Mutating an antibody Fv against a DNA repair methyltransferase

The target is the methylated-DNA--[protein]-cysteine S-methyltransferase of an Anaerolineae bacterium.

Target sequence: MPDFYGQVYALVRAIPPGQVLNYGAVAAWLGQPRAARAVGYALNRLPPGSDIPWHRVVGKRGSQGKISLRAFQYSVEEQIARLRAEGVVFDAEAQFPLDRYLWQPDPAEVAHLLKTTSEADAAPPSPPTATNHSSDG

Starting Fv, with VH and VL each numbered sequentially: VH: QVQLVQSGAEVKKPGASVKVSCKASGYTSTNALTHWVRQAPGQGLEWMGYIFFRSGDAEYNQKFKDRVTMTRDTSTSTVYMELSSLRSEDTAVYYCARRASRRNWELYWGQGTLVTVSS VL: DVVMTQSPLSLPVTLGQPASISCRSSQSLLYYPGLTFLHWFQQRPGQSPRRLIYKVSNRISGVPDRFSGSGSGTDFTLKISRVEAEDVGVYYCSQETPNSVTFGGGTKVEIK

A model of the two together, with the target as the first chain:
């Protein structure tokens, strides 16, 4: 089993386009229902250019999904744009019905995701250093 | 829609094994669990286990753990359930079942395979 | 393992009258709000089962609105507001966890 941050990344990577989890739901799926803040910290540590779909993790206000500032390296506008491109329809308050877009996997599917995750999946692999190739001539 | 077509009825002697197939056809999403559920004559439903099609990972009901094996063939979109050391109480209709997609909670069932174990 | 207990085992009902089926789990099925994996299945005579209700109260597309599910924790109910002839069959509740699926013993609904 990967550590908590690795588990967050594995679960978030599996959220389908056009679907979301709120921070509390991520924490609850990982067996740590009170760890929503720690989920935010894990996503905030993603390196620039990560392919982990952090934008699919949202805040919750009652029955509504809302954009949270817990992912400080990305703007609210960026997250909204990505979710809109995936088909999420926001209201005038930049919120949406959470139950309409909430990802609902089988419990077995989540357990399988966490079993097959390696340390390499805990953070995106560093890209090859392609910008240095011209100097190697 | 997903269609699940199972192999035909089988008659077996006690102590033998049976291998039932379940082939998915039509539109299928990429990745799903396939469950196996059996029903003895006049009895209720009994979950036997599931197999995750892509990885082949399986989870079995503890009751059957020592006698059941589930496998899959990705090239034919087929899953298999093999039950060994058959007893007369294993006489049942065996069903496979799966969801069409991660967004759709509808569960599609095969037509069932009658396995009769008689001496 | 989670044990699912249904009652009654047999439910003769007059056409047009309501029916109510109880399902009790041996431990709480509430993981957190909106995530209780308690489902209801119908098996008509001679047919494969089909899912009617998922996650306590959500009807599968095409299931008539006379079917409703409710409950929380350990106690769950399937109701048919007005039984029709096509509703004859056996109804099962089920729960799922990462490594287990358990069915109730079934409730046979028949017209009296």
């Amino acid at each position: 089993m990967p550590d908590f941050y690795g588990q967050v990344y594995a679960l978030v990577r599996a959220i389908p386009p056009g679907q979301v989890l709120n921070y509390g739901a991520v924490a609850a799926w990982l067996g740590q229902p009170r760890a929503a803040r720690a989920v935010g910290y894990a996503l905030n540590r993603l390196p620039p250019g990560s392919d982990i779909p952090w934008h699919r993790v949202v805040g919750k206000r009652g029955s509504q999904g809302k954009i949270s500032l817990r992912a400080f390296q990305y703007s609210v506008e960026e997250q909204i744009a990505r979710l809109r491109a995936e088909g999420v329809v926001f209201d005038a308050e930049a919120q949406f019905p959470l139950d309409r877009y909430l990802w609902q996997p089988d419990p077995a599917e989540v357990a399988h995701l966490l079993k097959t995750t390696s340390e390499a999946d805990a953070a995106p692999p560093s890209p090859p250093t392609a910008t240095n190739h011209s100097s190697d001539g | 829609q997903v269609q699940l077509v199972q192999s035909g009825a089988e008659v077996k002697k006690p102590g033998a094994s049976v291998k039932v197939s379940c082939k998915a056809s039509g539109y299928t999403s990429t990745n799903a669990l396939t469950h196996w559920v059996r029903q003895a004559p006049g009895q209720g439903l009994e979950w036997m286990g599931y197999i995750f099609f892509r990885s082949g990972d399986a989870e079995y009901n503890q009751k059957f753990k020592d006698r059941v094996t589930m496998t899959r063939d990705t090239s034919t979109s087929t899953v298999y359930m093999e039950l060994s050391s058959l007893r007369s109480e294993d006489t049942a209709v065996y069903y496979c079942a799966r969801r069409a997609s991660r967004r759709n909670w509808e569960l599609y069932w095969g037509q069932g395979t009658l396995v009769t174990v008689s001496s | 393992d989670v044990v699912m207990t249904q009652s009654p085992l047999s439910l003769p009902v007059t056409l047009g009258q309501p029916a109510s089926i109880s399902c009790r789990s041996s431990q709480s099925l509430l993981y957190y709000p909106g995530l209780t994996f308690l489902h209801w299945f119908q098996q008509r005579p001679g047919q494969s089962p089909r899912r009617l209700i998922y996650k306590v109260s959500n009807r599968i597309s095409g299931v008539p609105d006379r079917f409703s599910g409710s409950g929380s924790g350990t106690d769950f109910t399937l109701k048919i507001s007005r039984v029709e002839a096509e509703d004859v069959g056996v109804y099962y509740c089920s729960q799922e966890t990462p490594n287990s699926v358990t069915f109730g013993g079934g409730t046979k609904v028949e017209i009296k």

Every structure and effect described here is a computed prediction, judged at the binding interface rather than measured.

Step 1. We change VH tyrosine 50 to serine and VL phenylalanine 37 to isoleucine, and the modelled interaction gets weaker. In the starting design, our reference, VH Tyr50 in CDR-H2 rests against the target's Ala108, while VL Phe37 in CDR-L1 meets its Trp29 and Pro107. The mutant cannot be placed with confidence. Losing aromatic surface may be the problem, but we cannot tell which mutation matters.

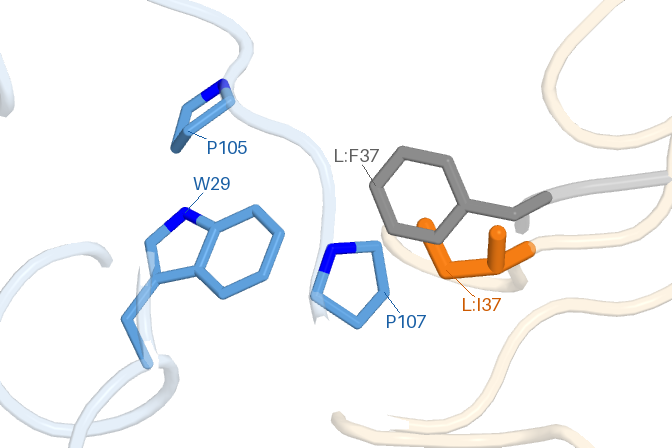
VL phenylalanine 37 to isoleucine near target Trp29, Pro105 and Pro107, with the old side chain gray, the new one orange and target residues blue. Dashes in these pictures mark polar contacts in a single prediction; a bond that most other predictions lack is treated as absent in the text.

Step 2. With VH phenylalanine 52 to isoleucine, the Fv is less likely to bind, by the model. This CDR-H2 ring lies against the target's His112, and without it no reliable pose emerges. Isoleucine is still hydrophobic, so the flat shape probably counts.

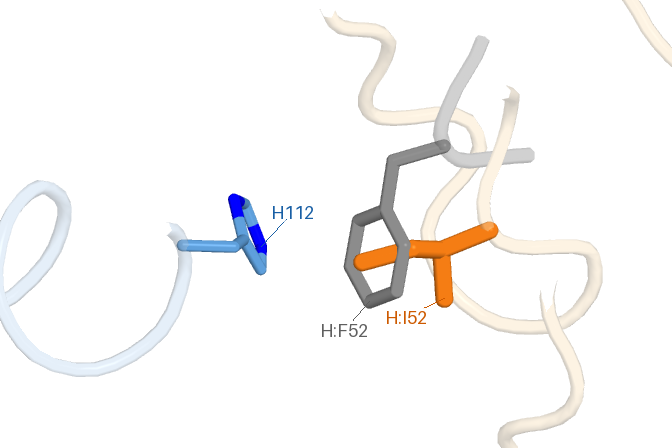
VH phenylalanine 52 to isoleucine, beside target His112.

Step 3. Next comes VH arginine 102 to leucine, in CDR-H3, and the modelled interaction gets stronger. Arginine forms a salt bridge with the target's Glu109. Leucine gives that up but still touches Glu109, adds the target's Trp103 and Pro105, and makes a main-chain hydrogen bond with the backbone of target Gln104. VL Lys55 loses its own bond to Gln104. A shorter side chain seems to let CDR-H3 settle against this target loop. This design becomes the reference.

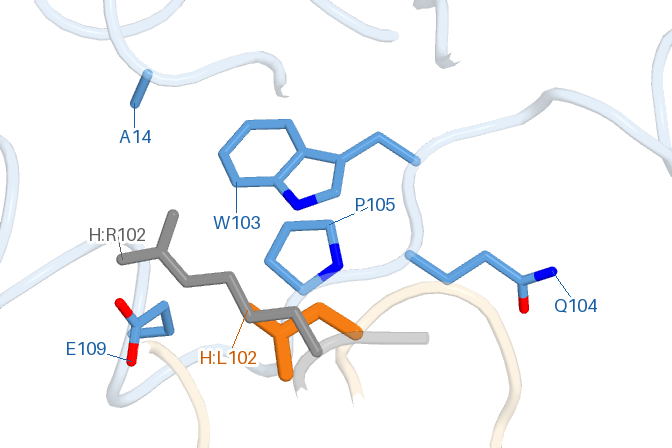
VH leucine in place of arginine 102, with target Trp103, Gln104, Pro105 and Glu109.

Step 4. Changing VL phenylalanine 37 to tyrosine makes the modelled interaction much weaker. The ring still meets the target's Trp29 and Pro107, and the added hydroxyl offers a hydrogen bond to the backbone of target Pro105. But the pose moves: VH Arg99 and VH Leu102 lose their bonds to the target's Gln104 backbone, and VH Leu102 leaves Pro105. Even with a new salt bridge from VH Glu59 to target Lys115, the exchange appears to be a poor one.

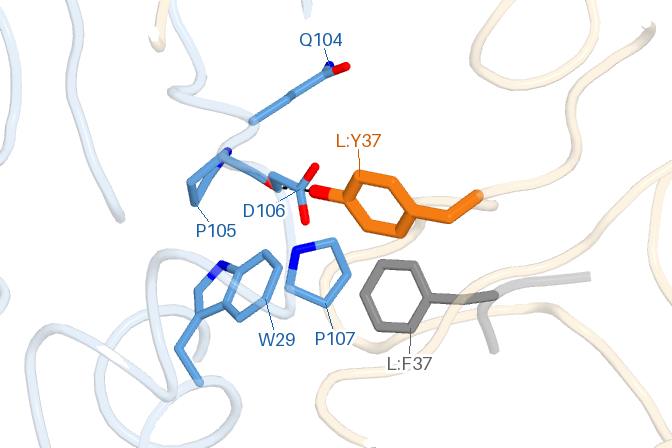
VL phenylalanine 37 to tyrosine, with target Trp29 and the stretch from Gln104 to Pro107.

Step 5. We take VH tryptophan 105 to histidine, and binding becomes less likely, by the model. This CDR-H3 tryptophan hydrogen-bonds to the target's Gln104 and lies against both Gln104 and Asp106. Histidine keeps only the touch on Gln104, and VH Arg99 and VH Leu102 again lose their bonds to that residue's backbone. The larger ring may brace the whole loop.

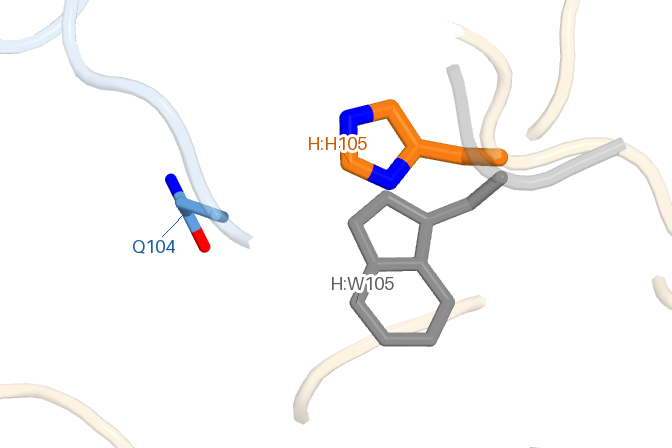
VH tryptophan 105 to histidine beside target Gln104, with the old binder laid onto the new pose.

Step 6. For VH arginine 99 to lysine, also in CDR-H3, the modelled interaction gets weaker. Lysine preserves the salt bridge to the target's Asp106, but not the hydrogen bond to its Gln104 backbone. The Fv shifts, and VH Leu102 comes away from target Gln104 and Pro105. Charge alone seems insufficient; arginine's broad guanidinium group can serve several partners at once.

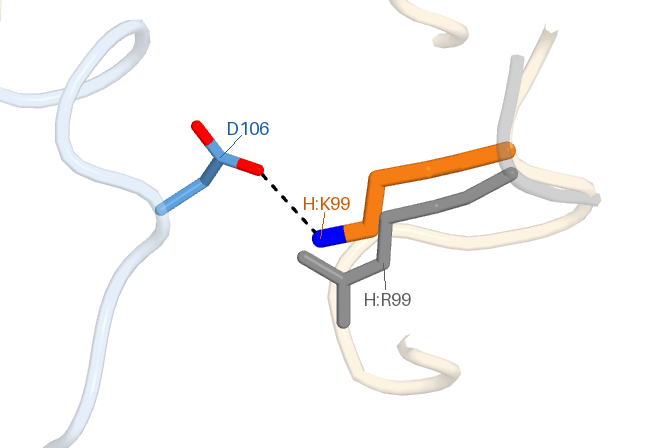
VH arginine 99 to lysine near target Asp106, the old binder overlaid on the new pose.

Step 7. Now we pair VH tyrosine 50 to asparagine with VL leucine 35 to lysine, and the Fv is far less likely to bind, by the model. VH Asn50 trades contact with the target's Ala108 for a hydrogen bond to its His112. In CDR-L1, VL Leu35 covers target Ala28 and Trp29, whereas lysine finds no lasting partner. VH Arg99 also loses its salt bridge to target Asp106. Polar groups plausibly suit these nonpolar spots badly, though the mutations cannot be separated.

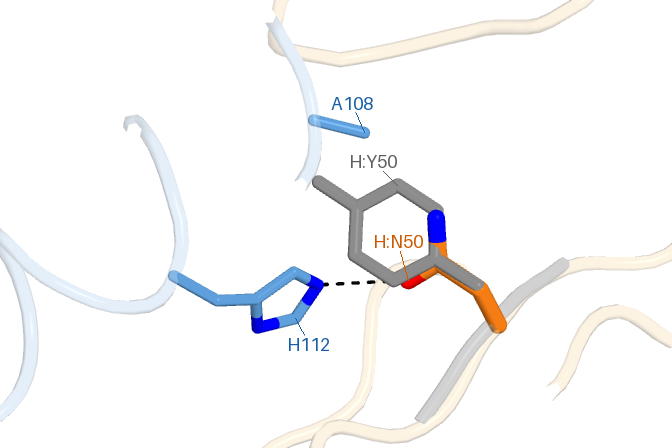
VH tyrosine 50 to asparagine near target Ala108 and His112, with the old binder laid onto the new pose.

Step 8. Combining VH leucine 102 to methionine with VL leucine 35 to valine leaves the modelled interaction much weaker. The VH leucine sits along the target's Trp103 to Pro105, and the VL leucine against its Ala28 and Trp29. Both replacements are hydrophobic, yet the model finds no trustworthy pose. Methionine is longer and more flexible, valine is shorter, and either could spoil the fit.

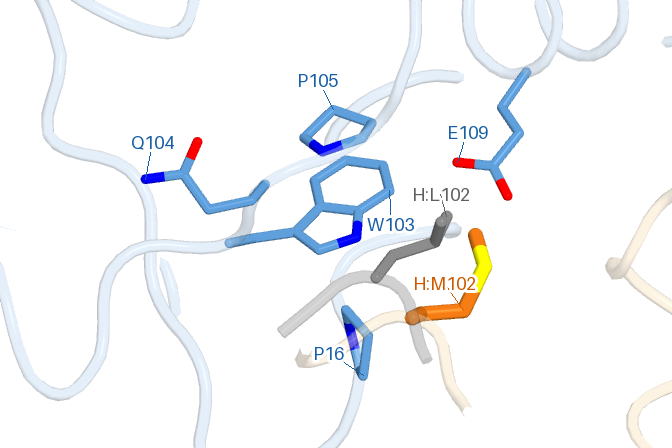
VH leucine 102 to methionine, with target Pro16, Trp103, Gln104, Pro105 and Glu109.

Step 9. With VH tryptophan 105 to proline, the modelled interaction gets much weaker. Proline keeps no steady hold on the target, so the contacts with its Gln104 and Asp106 go, and VH Leu102 loses target Gln104 and Pro105. A new salt bridge from VH Arg99 to target Glu109 does not compensate. Like histidine, proline probably offers too little surface, and it also constrains the backbone.

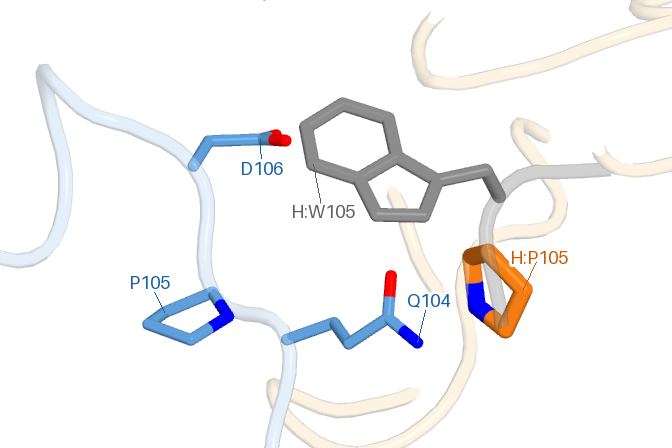
VH tryptophan 105 to proline, near target Gln104, Pro105 and Asp106.

Step 10. We turn VH arginine 103 to histidine, and the model rates binding as less likely. This CDR-H3 position keeps its main-chain hydrogen bond to the target's Gln104 but no longer touches its Gln19. Next door, VH Leu102 loses target Pro105 and Glu109. Perhaps a rigid ring close to the backbone disturbs the loop's fit.

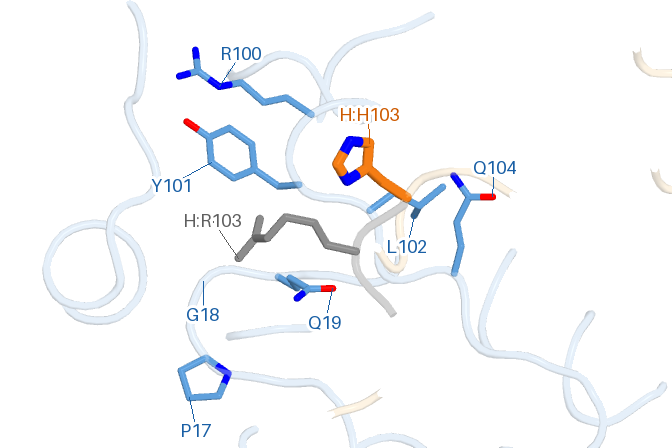
VH arginine 103 to histidine, with target Pro17, Gly18, Gln19 and Gln104 among the residues drawn.

Step 11. Two CDR-L1 mutations, VL leucine 35 to arginine and VL phenylalanine 37 to leucine, make the Fv far less likely to bind, by the model. Both original residues touch the target's Trp29, with the leucine also on its Ala28 and the phenylalanine on its Pro107. No dependable pose remains. Adding a charge and removing a ring may each harm this hydrophobic patch.

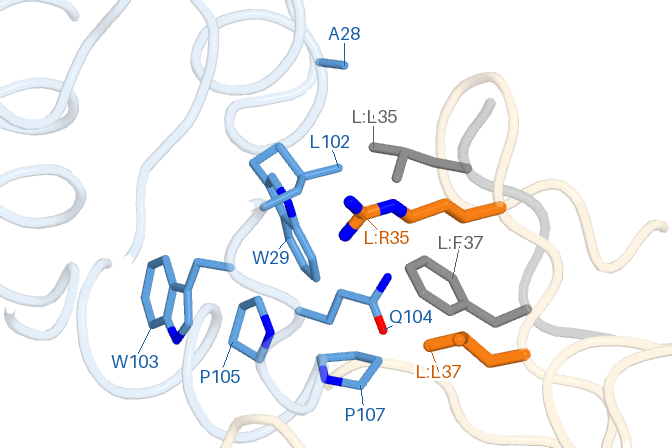
VL leucine 35 to arginine and VL phenylalanine 37 to leucine, around target Ala28, Trp29 and Pro107.

Step 12. We change VH arginine 103 to alanine, and the modelled interaction gets stronger. Arginine leans on the target's Gln19 and bonds through its main chain to target Gln104; alanine touches target Pro16 and directs its main-chain bond to Gln19. The pose shifts, bringing VH Asn31 and VH Phe52 onto target Leu113, although VH Arg99 loses its bond to the Gln104 backbone. Given the histidine result, a small side chain seems to leave the loop room to settle. This is our new reference.

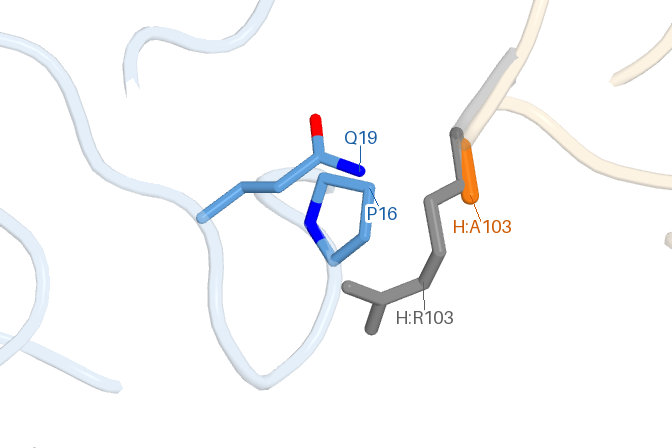
VH arginine 103 to alanine near target Pro16 and Gln19, the old binder overlaid on the new pose.

Step 13. After VH asparagine 31 to lysine, in CDR-H1, binding is much less likely, by the model. Asparagine rests against the target's Leu113, while lysine only grazes its Glu109. The Fv moves, costing VH Leu33 its main-chain bond to target Glu109 and VH Tyr50 its hold on target His112. A long, charged side chain may be a poor neighbour for leucine.

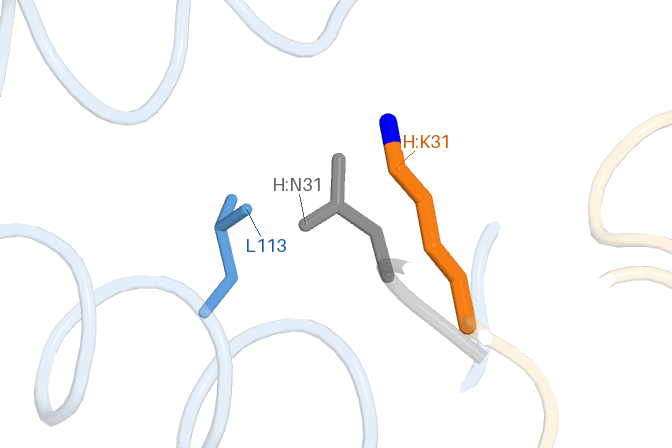
VH asparagine 31 to lysine, beside target Leu113.

Step 14. Taking VH arginine 54 to leucine, in CDR-H2, weakens the modelled interaction greatly. Arginine hydrogen-bonds to the target's Thr116; leucine's side chain cannot, and it makes no stable contact. VH Asn31 also leaves target Leu113, and VH Tyr50 loses its bond to target His112. In this pose, the long polar side chain seems to tether the edge of the interface.

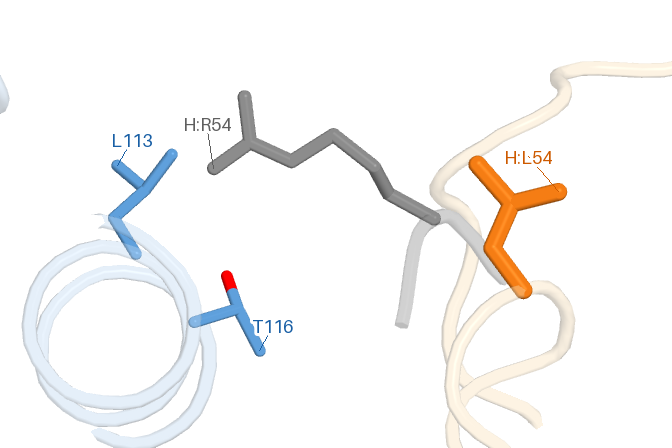
VH arginine 54 to leucine, near target Leu113 and Thr116.

Step 15. We combine VH arginine 99 to histidine with VH leucine 102 to proline, and the Fv is far less likely to bind, by the model. In the reference, the arginine pairs with the target's Glu109, and the leucine touches Glu109 and makes a main-chain bond to target Trp103. The mutant's placement is too uncertain to read. Histidine is mostly uncharged and proline lacks a backbone NH, so either could be responsible.

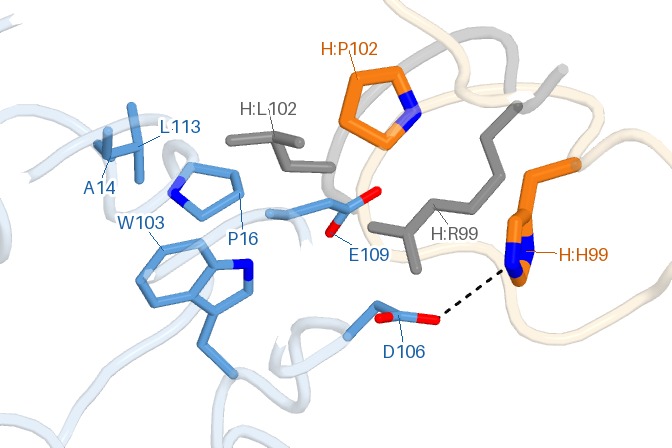
VH arginine 99 to histidine and VH leucine 102 to proline, with target Trp103, Asp106, Glu109 and Leu113.

Step 16. With VH leucine 102 to asparagine and VL lysine 55 to serine, the modelled interaction gets stronger. Like leucine, VH Asn102 touches the target's Trp103. It leaves target Glu109, but hydrogen-bonds to target Gln19 and restores the backbone pairing with target Gln104. In CDR-L2, serine gives up lysine's contact and hydrogen bond with Gln104. The pose shifts, returning VH Phe52 to target Ala108 and Glu109. Removing lysine may free Gln104 for CDR-H3, but neither mutation is tested alone. Both go forward into the reference.

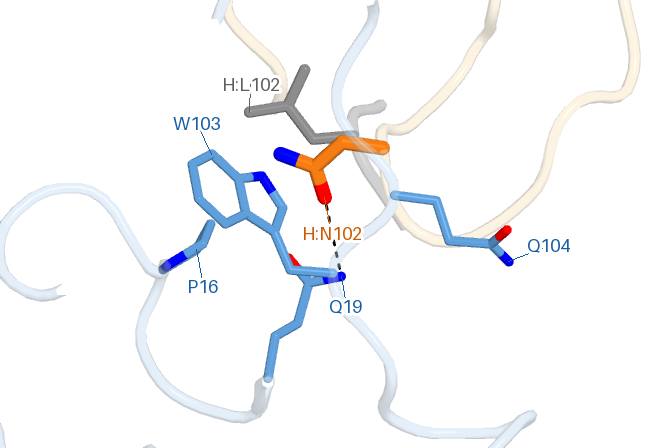
VH leucine 102 to asparagine among target Pro16, Gln19, Trp103 and Gln104, with the old binder laid onto the new pose.

Step 17. We change VL tyrosine 54 to tryptophan and VL proline 98 to leucine, and the modelled interaction gets much weaker. At framework position 54, either ring only brushes the target's Gln104. In CDR-L3, proline meets target Pro107, Ala108 and Ala111, and leucine loses Ala108. VL Tyr32 also comes off target Val110 and Ala111, and VL Leu35 off target Ala28. Proline may keep the light chain well seated, though the tryptophan could share the blame.

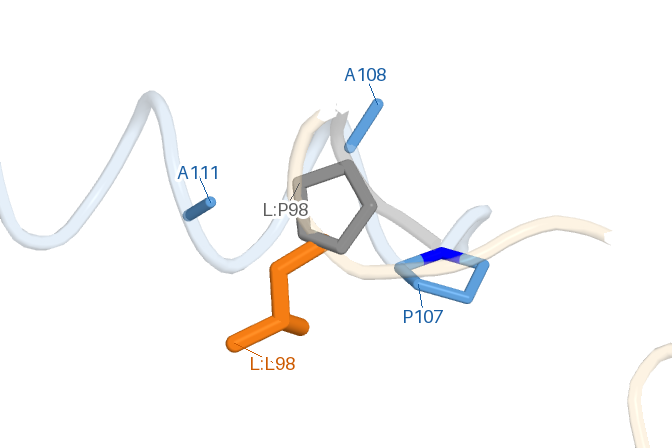
VL proline 98 to leucine, against target Pro107, Ala108 and Ala111.

The best design is therefore the one from step 16, carrying VH arginine 102 to asparagine, VH arginine 103 to alanine and VL lysine 55 to serine. By the model, it is far more likely to bind than the start, and its interface is confidently predicted.

Final Fv: VH: QVQLVQSGAEVKKPGASVKVSCKASGYTSTNALTHWVRQAPGQGLEWMGYIFFRSGDAEYNQKFKDRVTMTRDTSTSTVYMELSSLRSEDTAVYYCARRASNANWELYWGQGTLVTVSS VL: DVVMTQSPLSLPVTLGQPASISCRSSQSLLYYPGLTFLHWFQQRPGQSPRRLIYSVSNRISGVPDRFSGSGSGTDFTLKISRVEAEDVGVYYCSQETPNSVTFGGGTKVEIK

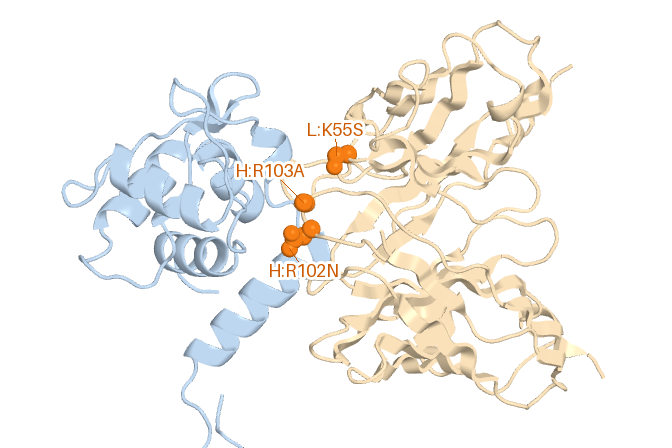
The whole final complex, with the target pale blue, the binder pale orange and side chains that differ from the start as orange spheres.

So what does this target want? The predictions favor a CDR-H3 that lies along the target's loop from Trp103 to Asp106, bonding to Gln104 through both backbone and side chain. That means arginine at VH 99 to reach the target's Asp106, tryptophan at VH 105, a small residue at VH 103, and a compact one at VH 102, either leucine or, alongside VL Ser55, asparagine.

Around that core, they favor aromatic VH Tyr50 and VH Phe52 against the target helix bearing Ala108 and His112. VL Tyr32, Leu35, Phe37 and Pro98 supply largely nonpolar cover for the target's Ala28, Trp29 and Pro107 to Ala111, though the support for VH Tyr50, VL Leu35 and VL Pro98 comes from paired mutations. VH Asn31 and VH Arg54 seem worth keeping too, although their contacts belong to an earlier pose.

The predictions argue against shrinking the aromatic rings, putting charge beside the target's Trp29, adding a hydroxyl at VL 37, or introducing proline into CDR-H3. Above all, they favor judging a new hydrogen bond or salt bridge by what it does to the rest of the interface.